# Mutating a minibinder against a phosphoribulokinase / uridine kinase family protein

The target was a phosphoribulokinase / uridine kinase family protein from Clostridia.

Target sequence: MIKIVLIAGPSSSGKTSFVHRLSVQLRVNGLKPFPISLDNYFLPRDKTPKDEFGNYDFESIDALGLNLFNNQIIKLIQGEEVELPIFNFKKGEREKNGKIVRLEGDQIILVEGIHSLNDRLTKEIPKDNKYKIYISALTQLNLDEHNRISTKTRHF

Starting minibinder: QDEDEIYIIAFYQDANGDYLIRAVPDDDENYEVKVFKNGELEKVFIATAEEFINLVAKILVELYQ

Structure prediction before any mutation:
Amino acid sequence: MIKIVLIAGPSSSGKTSFVHRLSVQLRVNGLKPFPISLDNYFLPRDKTPKDEFGNYDFESIDALGLNLFNNQIIKLIQGEEVELPIFNFKKGEREKNGKIVRLEGDQIILVEGIHSLNDRLTKEIPKDNKYKIYISALTQLNLDEHNRISTKTRHF
Amino acid sequence: QDEDEIYIIAFYQDANGDYLIRAVPDDDENYEVKVFKNGELEKVFIATAEEFINLVAKILVELYQ
Repeated sequence: MIKIVLIAGPSSSGKTSFVHRLSVQLRVNGLKPFPISLDNYFLPRDKTPKDEFGNYDFESIDALGLNLFNNQIIKLIQGEEVELPIFNFKKGEREKNGKIVRLEGDQIILVEGIHSLNDRLTKEIPKDNKYKIYISALTQLNLDEHNRISTKTRHF
Repeated sequence: QDEDEIYIIAFYQDANGDYLIRAVPDDDENYEVKVFKNGELEKVFIATAEEFINLVAKILVELYQ
């Protein structure tokens, strides 16, 4: 049922430590984490949205290759092989060759990043496959009904 | 100036409903954990961060199938 864990929080929230500690506990319980970094899904610079001042907006969800991400996660969950992208930050573009991967039987995908809980990132992924975690350092979260996410996603 | 308290929210859905698990600092090393099902409070308990993370891991193992 649950196949992917989506973790978001501000940079000072202890998110990285939480992800590491969760990964350890998953392994202890016989479930291997499979980390996927959203940083590798950046679009090339010439397709990156710009803000009102003409500067690249790398914090926009539209800076990410959403269709590629959704397609690859679905394929991984279905047991298919994918070529995960590797983004070259020096060149501002993807490497020609990514990493060929397939999930082993007892693996759960972990995705961490500022957009991890945004429904647009995981639009094609069934809701009952998703486990969402938000870690807040500065703002008390509003409790909401189904399919709604933390303040970072709805109240910014 | 000190940072605000850290809150941890876990959210998932299954055939029985929508679940929200909220962990809020209770004292220096403990969190007050509240479990909501379909917006209604079902359970409250105290846990360390390690106990909460272990609980989340065990829930994920059960829900993974």

Every structure here was computed, so each effect on binding is a prediction rather than a measurement.

## Step 1: D4K and F11K

The binder's Asp4, in a loop, grazed target Leu138. Phe11, on its first strand, lay against target Lys132 and shared a backbone hydrogen bond with it. With lysine at both positions, predicted binding was about the same, and the starting design remained the incumbent, the best so far.

Lys4 had no stable contact, while Lys11 kept only the backbone bond. Binder Asp18 gained a salt bridge to target Lys127, which may have offset the lost packing.

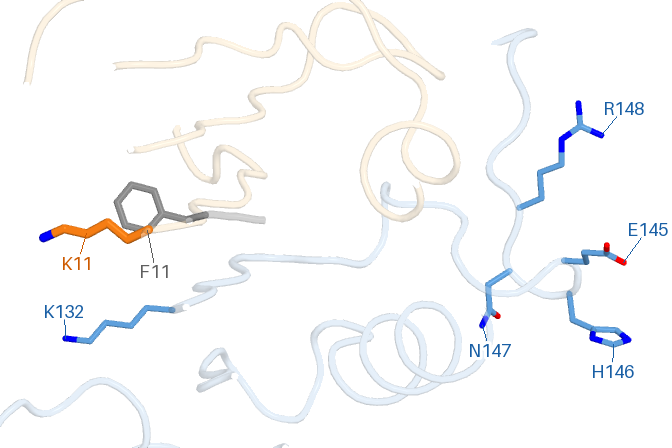
F11K near target Lys132 and Arg148, with the old side chain in gray, the new one in orange and target residues in blue. These views use one predicted model apiece and draw its polar contacts as dashes; the text goes by what most predictions agree on, which may be fewer bonds.

## Step 2: A57P

Ala57, in the binder's helix, sat against target Gln25 and Leu26. Proline brought a large predicted loss.

It additionally reached target Leu22 and Asn29, but the binder shifted, separating its Ile53 from target Leu22 and its Val56 from target Tyr131. Proline lacks the backbone NH that a helix uses for hydrogen bonding, and it probably distorted this tightly fitted stretch.

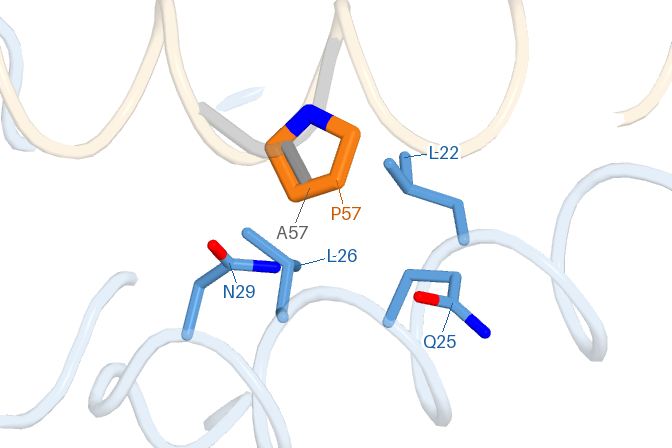
A57P with target Leu22, Gln25, Leu26 and Asn29.

## Step 3: R22L

Arg22, on the binder's second strand, had no lasting contact with the target. Swapping it for leucine left predicted binding essentially unchanged, and the incumbent stayed.

The leucine found no partner either. Binder Glu5, Tyr7 and Ile9 picked up contacts with target Leu138, Leu141 and Tyr134, respectively, to no evident benefit.

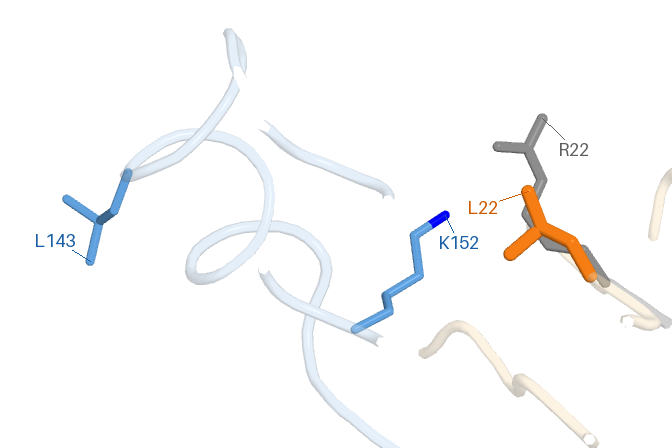
R22L with target Leu143 and Lys152.

## Step 4: E50R

The binder's helical Glu50 only brushed target Arg21. Reversing its charge made no real difference to predicted binding, and the mutation was not kept.

Arg50 brushed the same residue. The side chains were probably too loosely associated for charge to matter.

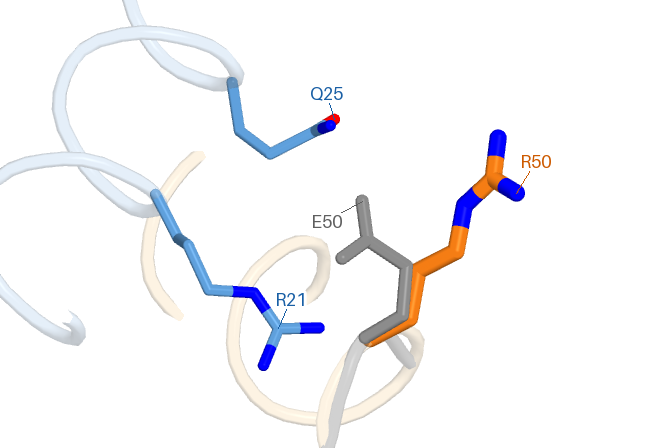
E50R with target Arg21 and Gln25.

## Step 5: A57F

Binder Ala57, beside target Gln25 and Leu26, now became phenylalanine. This design was predicted to bind much more weakly.

The ring contacted target Phe18, Arg21, Leu22 and Gln25, and the binder moved. Despite new contacts with target Lys127 and Tyr131, the binder's Ile53, Val56 and Leu60 all lost target Leu22. The bulky ring seems to have displaced its hydrophobic neighbors.

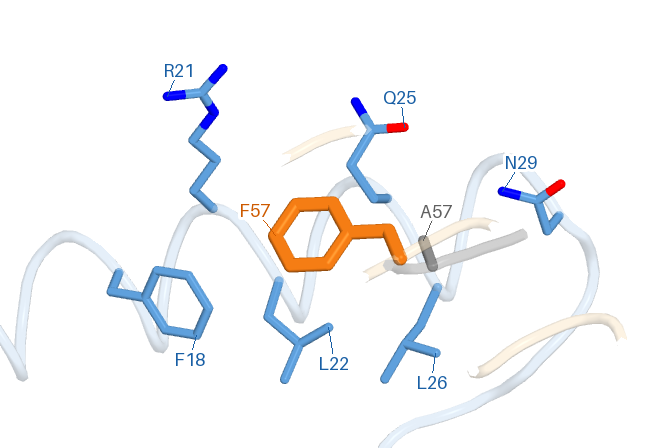
A57F with target Phe18, Arg21, Leu22 and Gln25.

## Step 6: A10L, F36L and A57Q

On the binder, Ala10 touched target Tyr131, Phe36 had no steady partner, and Ala57 met target Gln25 and Leu26. Mutating all three produced a large predicted loss.

Leu10 added target Ile133, Leu36 stayed off the interface, and Gln57 hydrogen-bonded to target Asn29. Binder Ile59 gained target Tyr131, while binder Tyr64 lost target Lys3. Crowding at either former alanine is plausible, but the blame cannot be assigned.

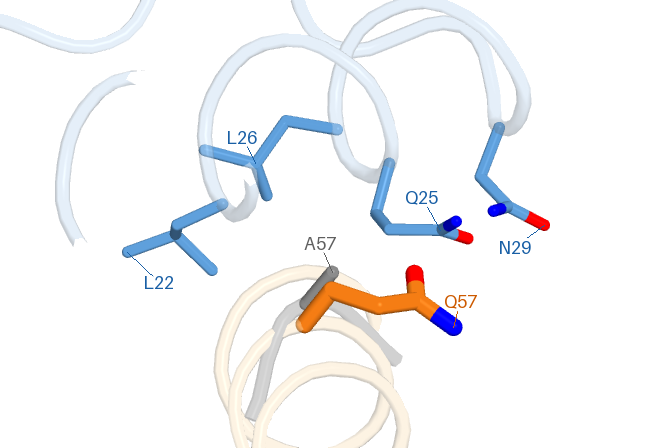
A57Q with target Gln25, Leu26 and Asn29.

## Step 7: I9F

Binder Ile9 paired with target Tyr134 through a backbone hydrogen bond. With phenylalanine there, predicted binding held level, so the incumbent was retained.

The bond survived, and the ring now rested against Tyr134. Extra side-chain contact apparently offered little at this position.

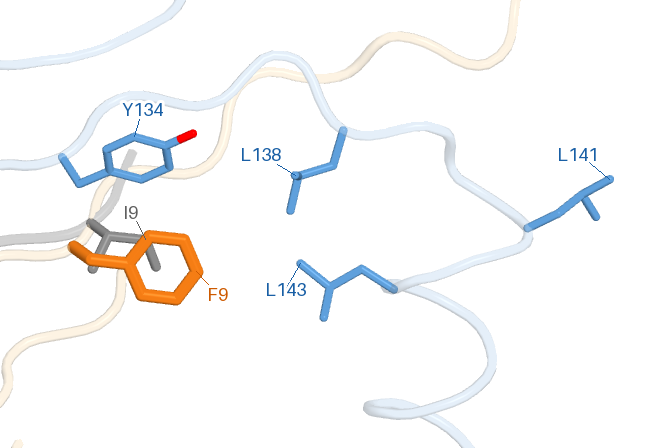
I9F with target Tyr134, Leu138 and Leu141.

## Step 8: I9G

Binder Ile9, backbone-bonded to target Tyr134, was next cut down to glycine. The result was a predicted gain, and this design became the incumbent.

Gly9 kept the bond as the binder settled into a shifted position. Its Tyr12 gained target Ile2 and Asp128, although its Val56 lost target Tyr131 and its Tyr64 lost target Lys3. Glycine usually destabilizes strands, but here its small size or flexibility may have allowed a better fit that neither larger residue permitted.

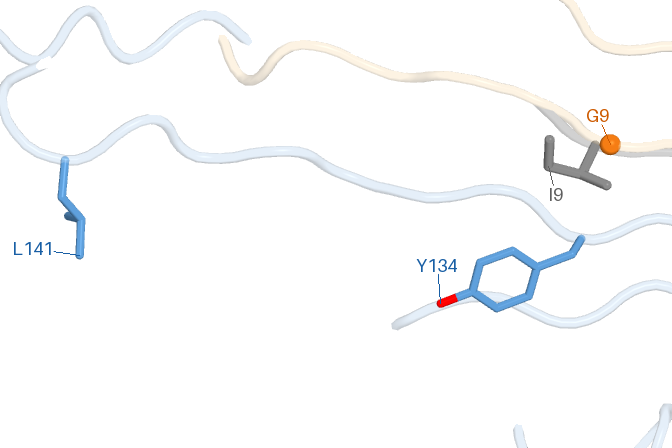
I9G with target Tyr134 and Leu141.

## Step 9: E5P, A10S and I21K

The binder's Glu5 held target Leu138 through packing and a backbone hydrogen bond. Its Ala10 lay against target Tyr131, which its Ile21 grazed. The triple mutant was predicted to bind far more weakly.

It docked differently altogether: Pro5 skimmed target Tyr131 and Lys132, Ser10 bonded to the backbone of target Ala137, and Lys21 had no stable contact. Proline's missing NH and the added polarity near Tyr131 could both have contributed.

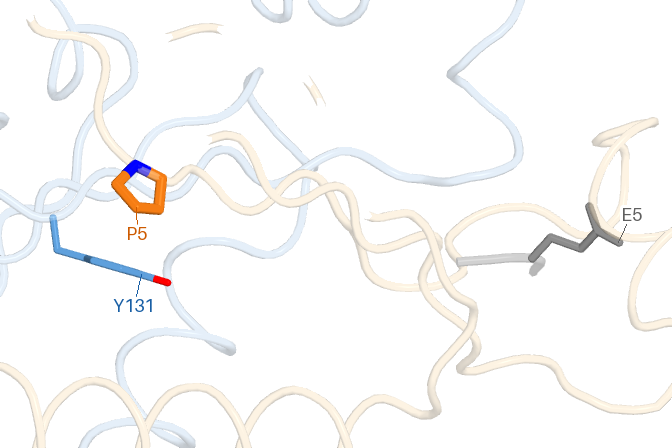
E5P with target Tyr131, the old binder laid onto the new pose.

## Step 10: L20I

Leu20, on the binder's second strand, had no consistent target contact. Its isomer isoleucine gave a predicted loss.

Ile20 just reached target Phe156. Binder Val56 and Tyr64 recovered the contacts lost in step 8, and binder Ile6 met target Ser13, but binder Tyr12 let go of target Ile2 and Asp128. The contacts do not explain how so small a mutation caused this.

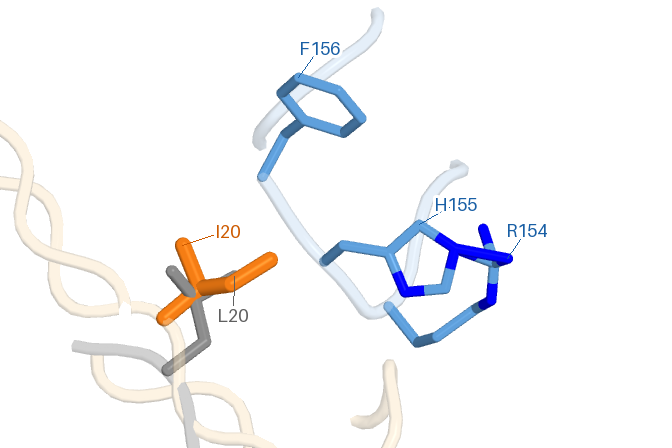
L20I with target Arg154, His155 and Phe156.

## Step 11: A10V

Binder Ala10 faced target Tyr131. With valine in its place, the design was predicted to bind more weakly.

Val10 touched both Tyr131 and Ile133 of the target, and binder Val56 regained Tyr131, but binder Tyr12 again lost target Ile2 and Asp128. Space here is probably limited, which would also fit the leucine in step 6.

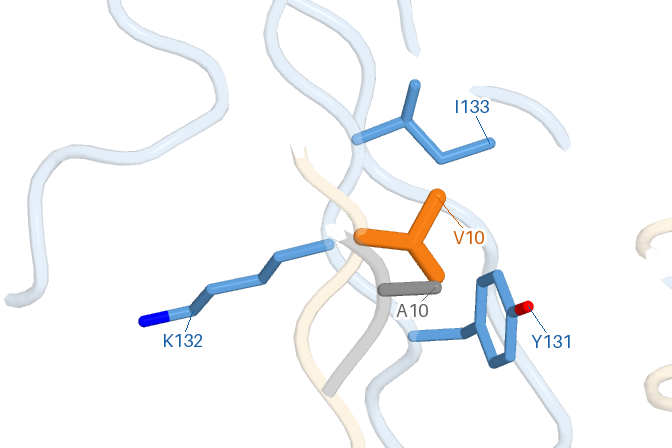
A10V with target Tyr131, Lys132 and Ile133.

## Step 12: L60I and Y64H

In the binder's helix, Leu60 nestled among target Val5, Leu22, Leu26 and Tyr131. Tyr64 touched target Leu31, Asp106 and Gln107, hydrogen-bonding to the last one's backbone. The double mutant was predicted to bind more tightly and took over as the incumbent.

Ile60 kept the leucine's partners and added target Ile2. His64 retained the hydrogen bond and lay against target Ile2, Leu31 and Ile108, while binder Val56 lost target Leu22. The pair may have fitted this hydrophobic patch more snugly, though neither mutation was tested alone.

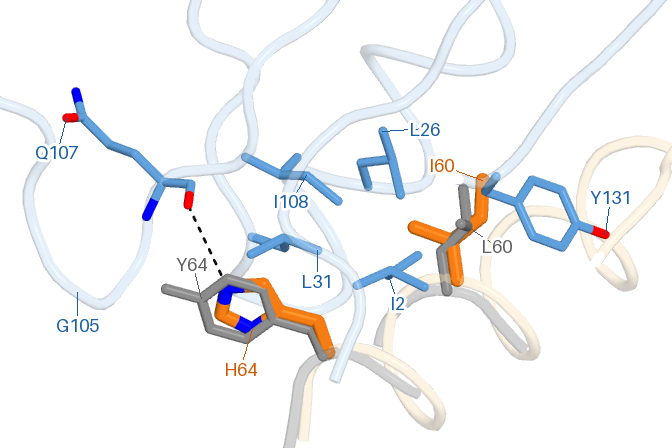
L60I and Y64H with target Ile2, Leu26, Leu31, Gln107, Ile108 and Tyr131.

## Step 13: Y7N, I8T and V61T

Binder Tyr7 lay against target Ser136 and bonded to its backbone. Binder Ile8 contacted target Phe18 and Ile135, and binder Val61 met target Asn29 and Leu31. Smaller or more polar replacements led to a large predicted loss.

Thr61 kept its partners, but Asn7 and Thr8 made only glancing contacts, and the Ser136 bond disappeared. The binder shifted, pulling its Tyr12 and Ile60 off target Ile2. A weakened first strand is the likely explanation.

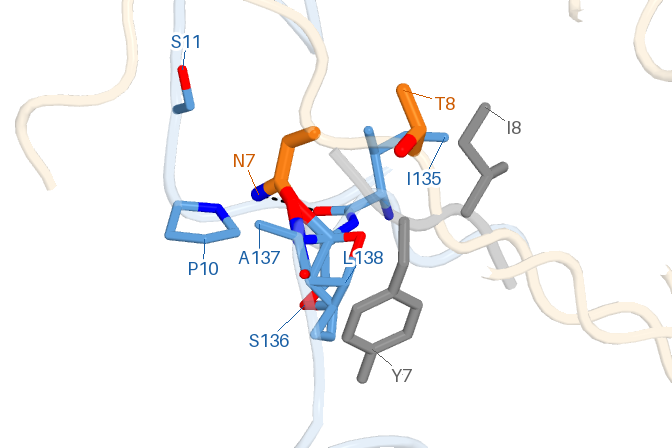
Y7N and I8T with target Ile135, Ser136 and Ala137, the old binder laid onto the new pose.

## Step 14: E3L, I8L and A57D

The binder's Glu3 had no regular partner, its Ile8 touched target Phe18 and Ile135, and its Ala57 touched target Gln25. Together, these mutations gave a large predicted loss.

The modeling yielded no reliable placement, so new contacts could not be read. A charged aspartate in the close fit at position 57 is one suspect, though the other mutations cannot be cleared.

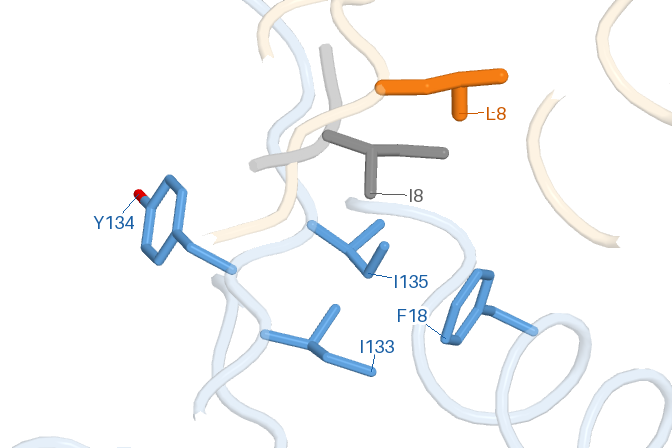
I8L with target Phe18, Ile133 and Ile135.

## Step 15: F11V and A57G

Binder Phe11 engaged target Lys132 through both side chain and backbone, while binder Ala57 rested on target Gln25. Shrinking both caused a predicted loss.

Val11 kept only the backbone bond, and Gly57 faintly touched target Leu22 and Leu26. The shifted binder gained contacts with target Lys127 and Phe18, but its Tyr12 and Ile60 lost target Ile2. Since lysine had been tolerated at position 11, a helix loosened by glycine may be the better explanation.

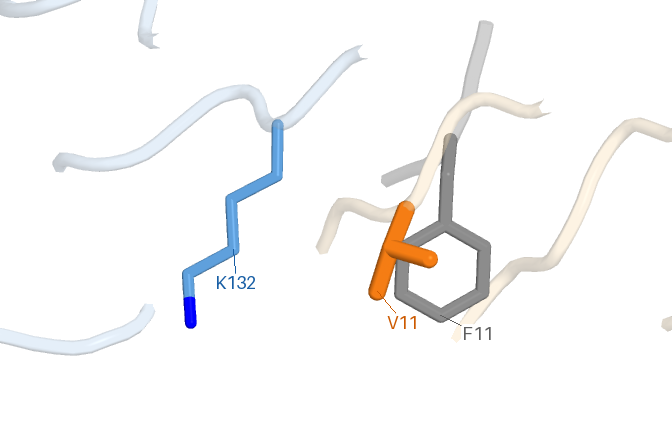
F11V with target Lys132.

## Step 16: I8V and I60L

Binder Ile8 met target Phe18 and Ile135, and binder Ile60 sat among target Ile2, Val5, Leu22, Leu26 and Tyr131. Shortening the first and reverting the second gave a design predicted to bind more weakly.

Val8 kept its partners, but Leu60 no longer reached Ile2. Binder Val56 regained target Leu22, while binder Tyr12 lost its hold and binder Ile59 left target Tyr131. This hints that isoleucine suits position 60, without isolating its effect.

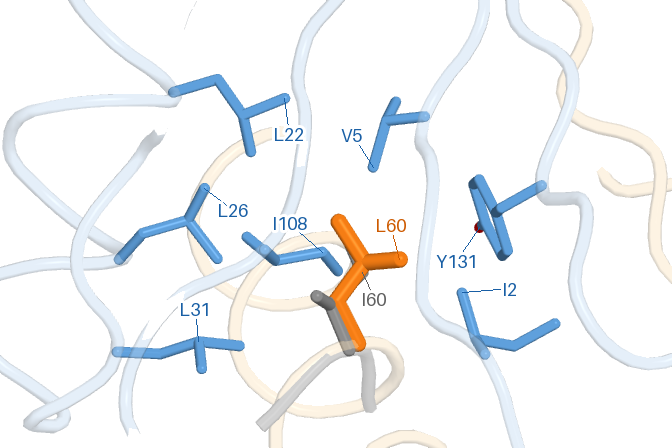
I60L with target Ile2, Val5, Leu22, Leu26 and Tyr131.

## Step 17: F52L, N54D and I60A

Along the binder's helix, Phe52 had no steady target contact, Asn54 skimmed target Gln25, and Ile60 filled the hydrophobic patch around target Leu22 and Leu26. The predicted loss from mutating them was large.

Leu52 and Asp54 made little or no contact, and Ala60 kept only target Tyr131. The binder shifted, and its Ile8 and Tyr12 also lost contacts. Emptying the patch probably did much of the damage.

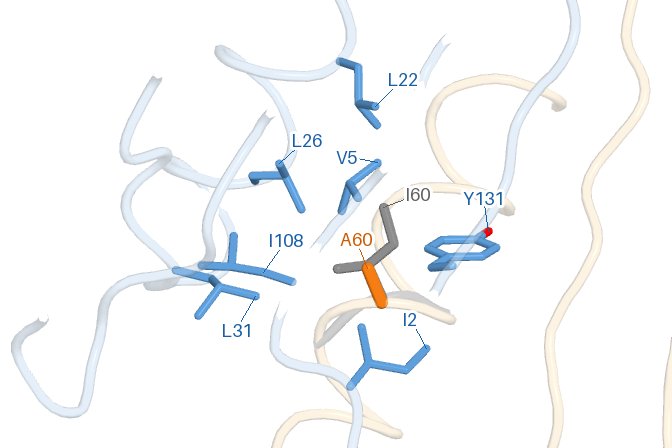
I60A with target Ile2, Val5, Leu22, Leu26 and Tyr131.

## Step 18: I6V and F11M

Binder Ile6 lightly touched target Ser13 and the stretch from Ile135 to Leu138, while binder Phe11 paired with target Lys132. This combination was predicted to bind more weakly.

Val6 settled against Ser13 and Ile135, and Met11 preserved the phenylalanine's interactions. Binder Asp18 gained a salt bridge to target Lys127, but the binder moved, and its Tyr12 and Ile60 lost target Ile2. That movement may have outweighed the local improvements.

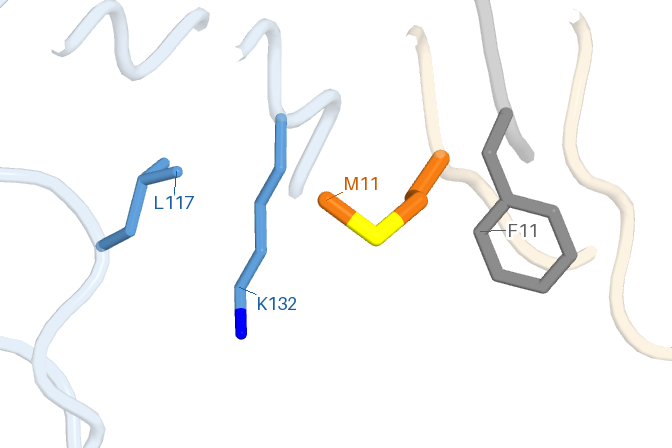
F11M with target Leu117 and Lys132.

## Step 19: E5G, R22E and A49L

Binder Glu5 lay against target Leu138 and bonded to its backbone, binder Arg22 had no stable partner, and binder Ala49 grazed target Arg21. The three mutations delivered a predicted gain and a new incumbent.

Gly5 gave up the bond, Glu22 brushed target Thr151, and Leu49 rested against Arg21. Binder Ile6 gained target Ile135, and binder Pro25 met target Leu138. Binder His64 stopped packing against target Ile2 and bonded to its backbone instead of Gln107's. Leucine covering the arginine's aliphatic stem, or a more flexible loop, could have helped, but no mutation was isolated.

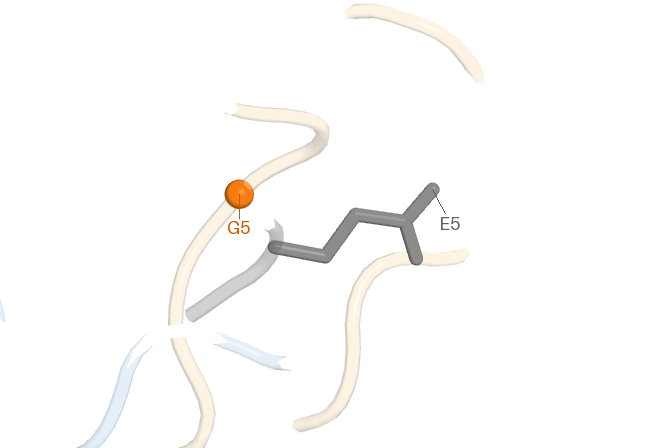
E5G with the old binder laid onto the new pose and no target residue close enough to draw.

## The final design

The best design overall came from step 19 and carried E5G, I9G, R22E, A49L, L60I and Y64H. It was predicted to bind far more tightly than the start, with a confidently modeled interface.

Final sequence: QDEDGIYIGAFYQDANGDYLIEAVPDDDENYEVKVFKNGELEKVFIATLEEFINLVAKIIVELHQ

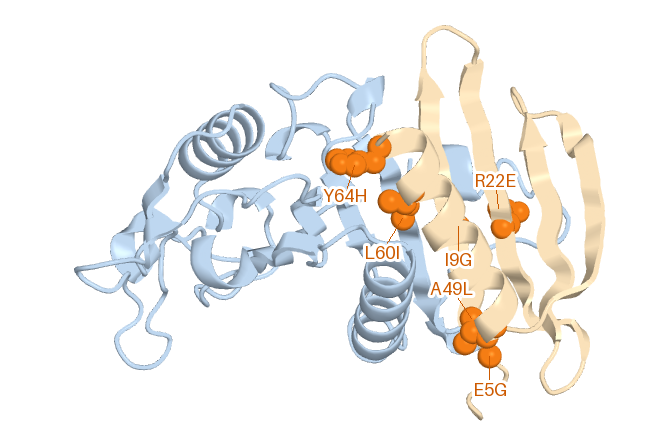
The whole final complex, with the target in pale blue, the binder in pale orange and side chains that differ from the start as orange spheres.

## What this target wants

The predictions favor a binder strand whose positions 7, 9 and 11 pair through the backbone with target Ser136, Tyr134 and Lys132. Along it, they favor a hydrophobic residue at 8 against target Phe18, glycine at 9, and a small alanine at 10 against target Tyr131. Tyr12 should reach target Ile2 and Asp128, contacts that repeatedly vanished in designs with predicted losses. In the final model, binder Tyr7, Phe11, Asp18 and Leu20 also engaged the target's tail from Thr151 to Phe156.

On the binder's helix, the predictions favor hydrophobic side chains at 49, 53, 56, 59, 60, 61 and 63, covering target Ile2, Phe18, Arg21, Leu22, Leu26, Leu31 and Tyr131. Ile60 sat at the center, with His64 supplying hydrogen bonds at the end. Position 57 appears to need alanine: proline and phenylalanine each brought large predicted losses, and every combination that altered it also fell behind.

The predictions argue against adding bulk at 10 or 57, stripping the side chain from 60, or making 7 and 8 small and polar. Extra contacts at a mutated residue often came with weaker predicted binding when the rest of the binder lost its fit.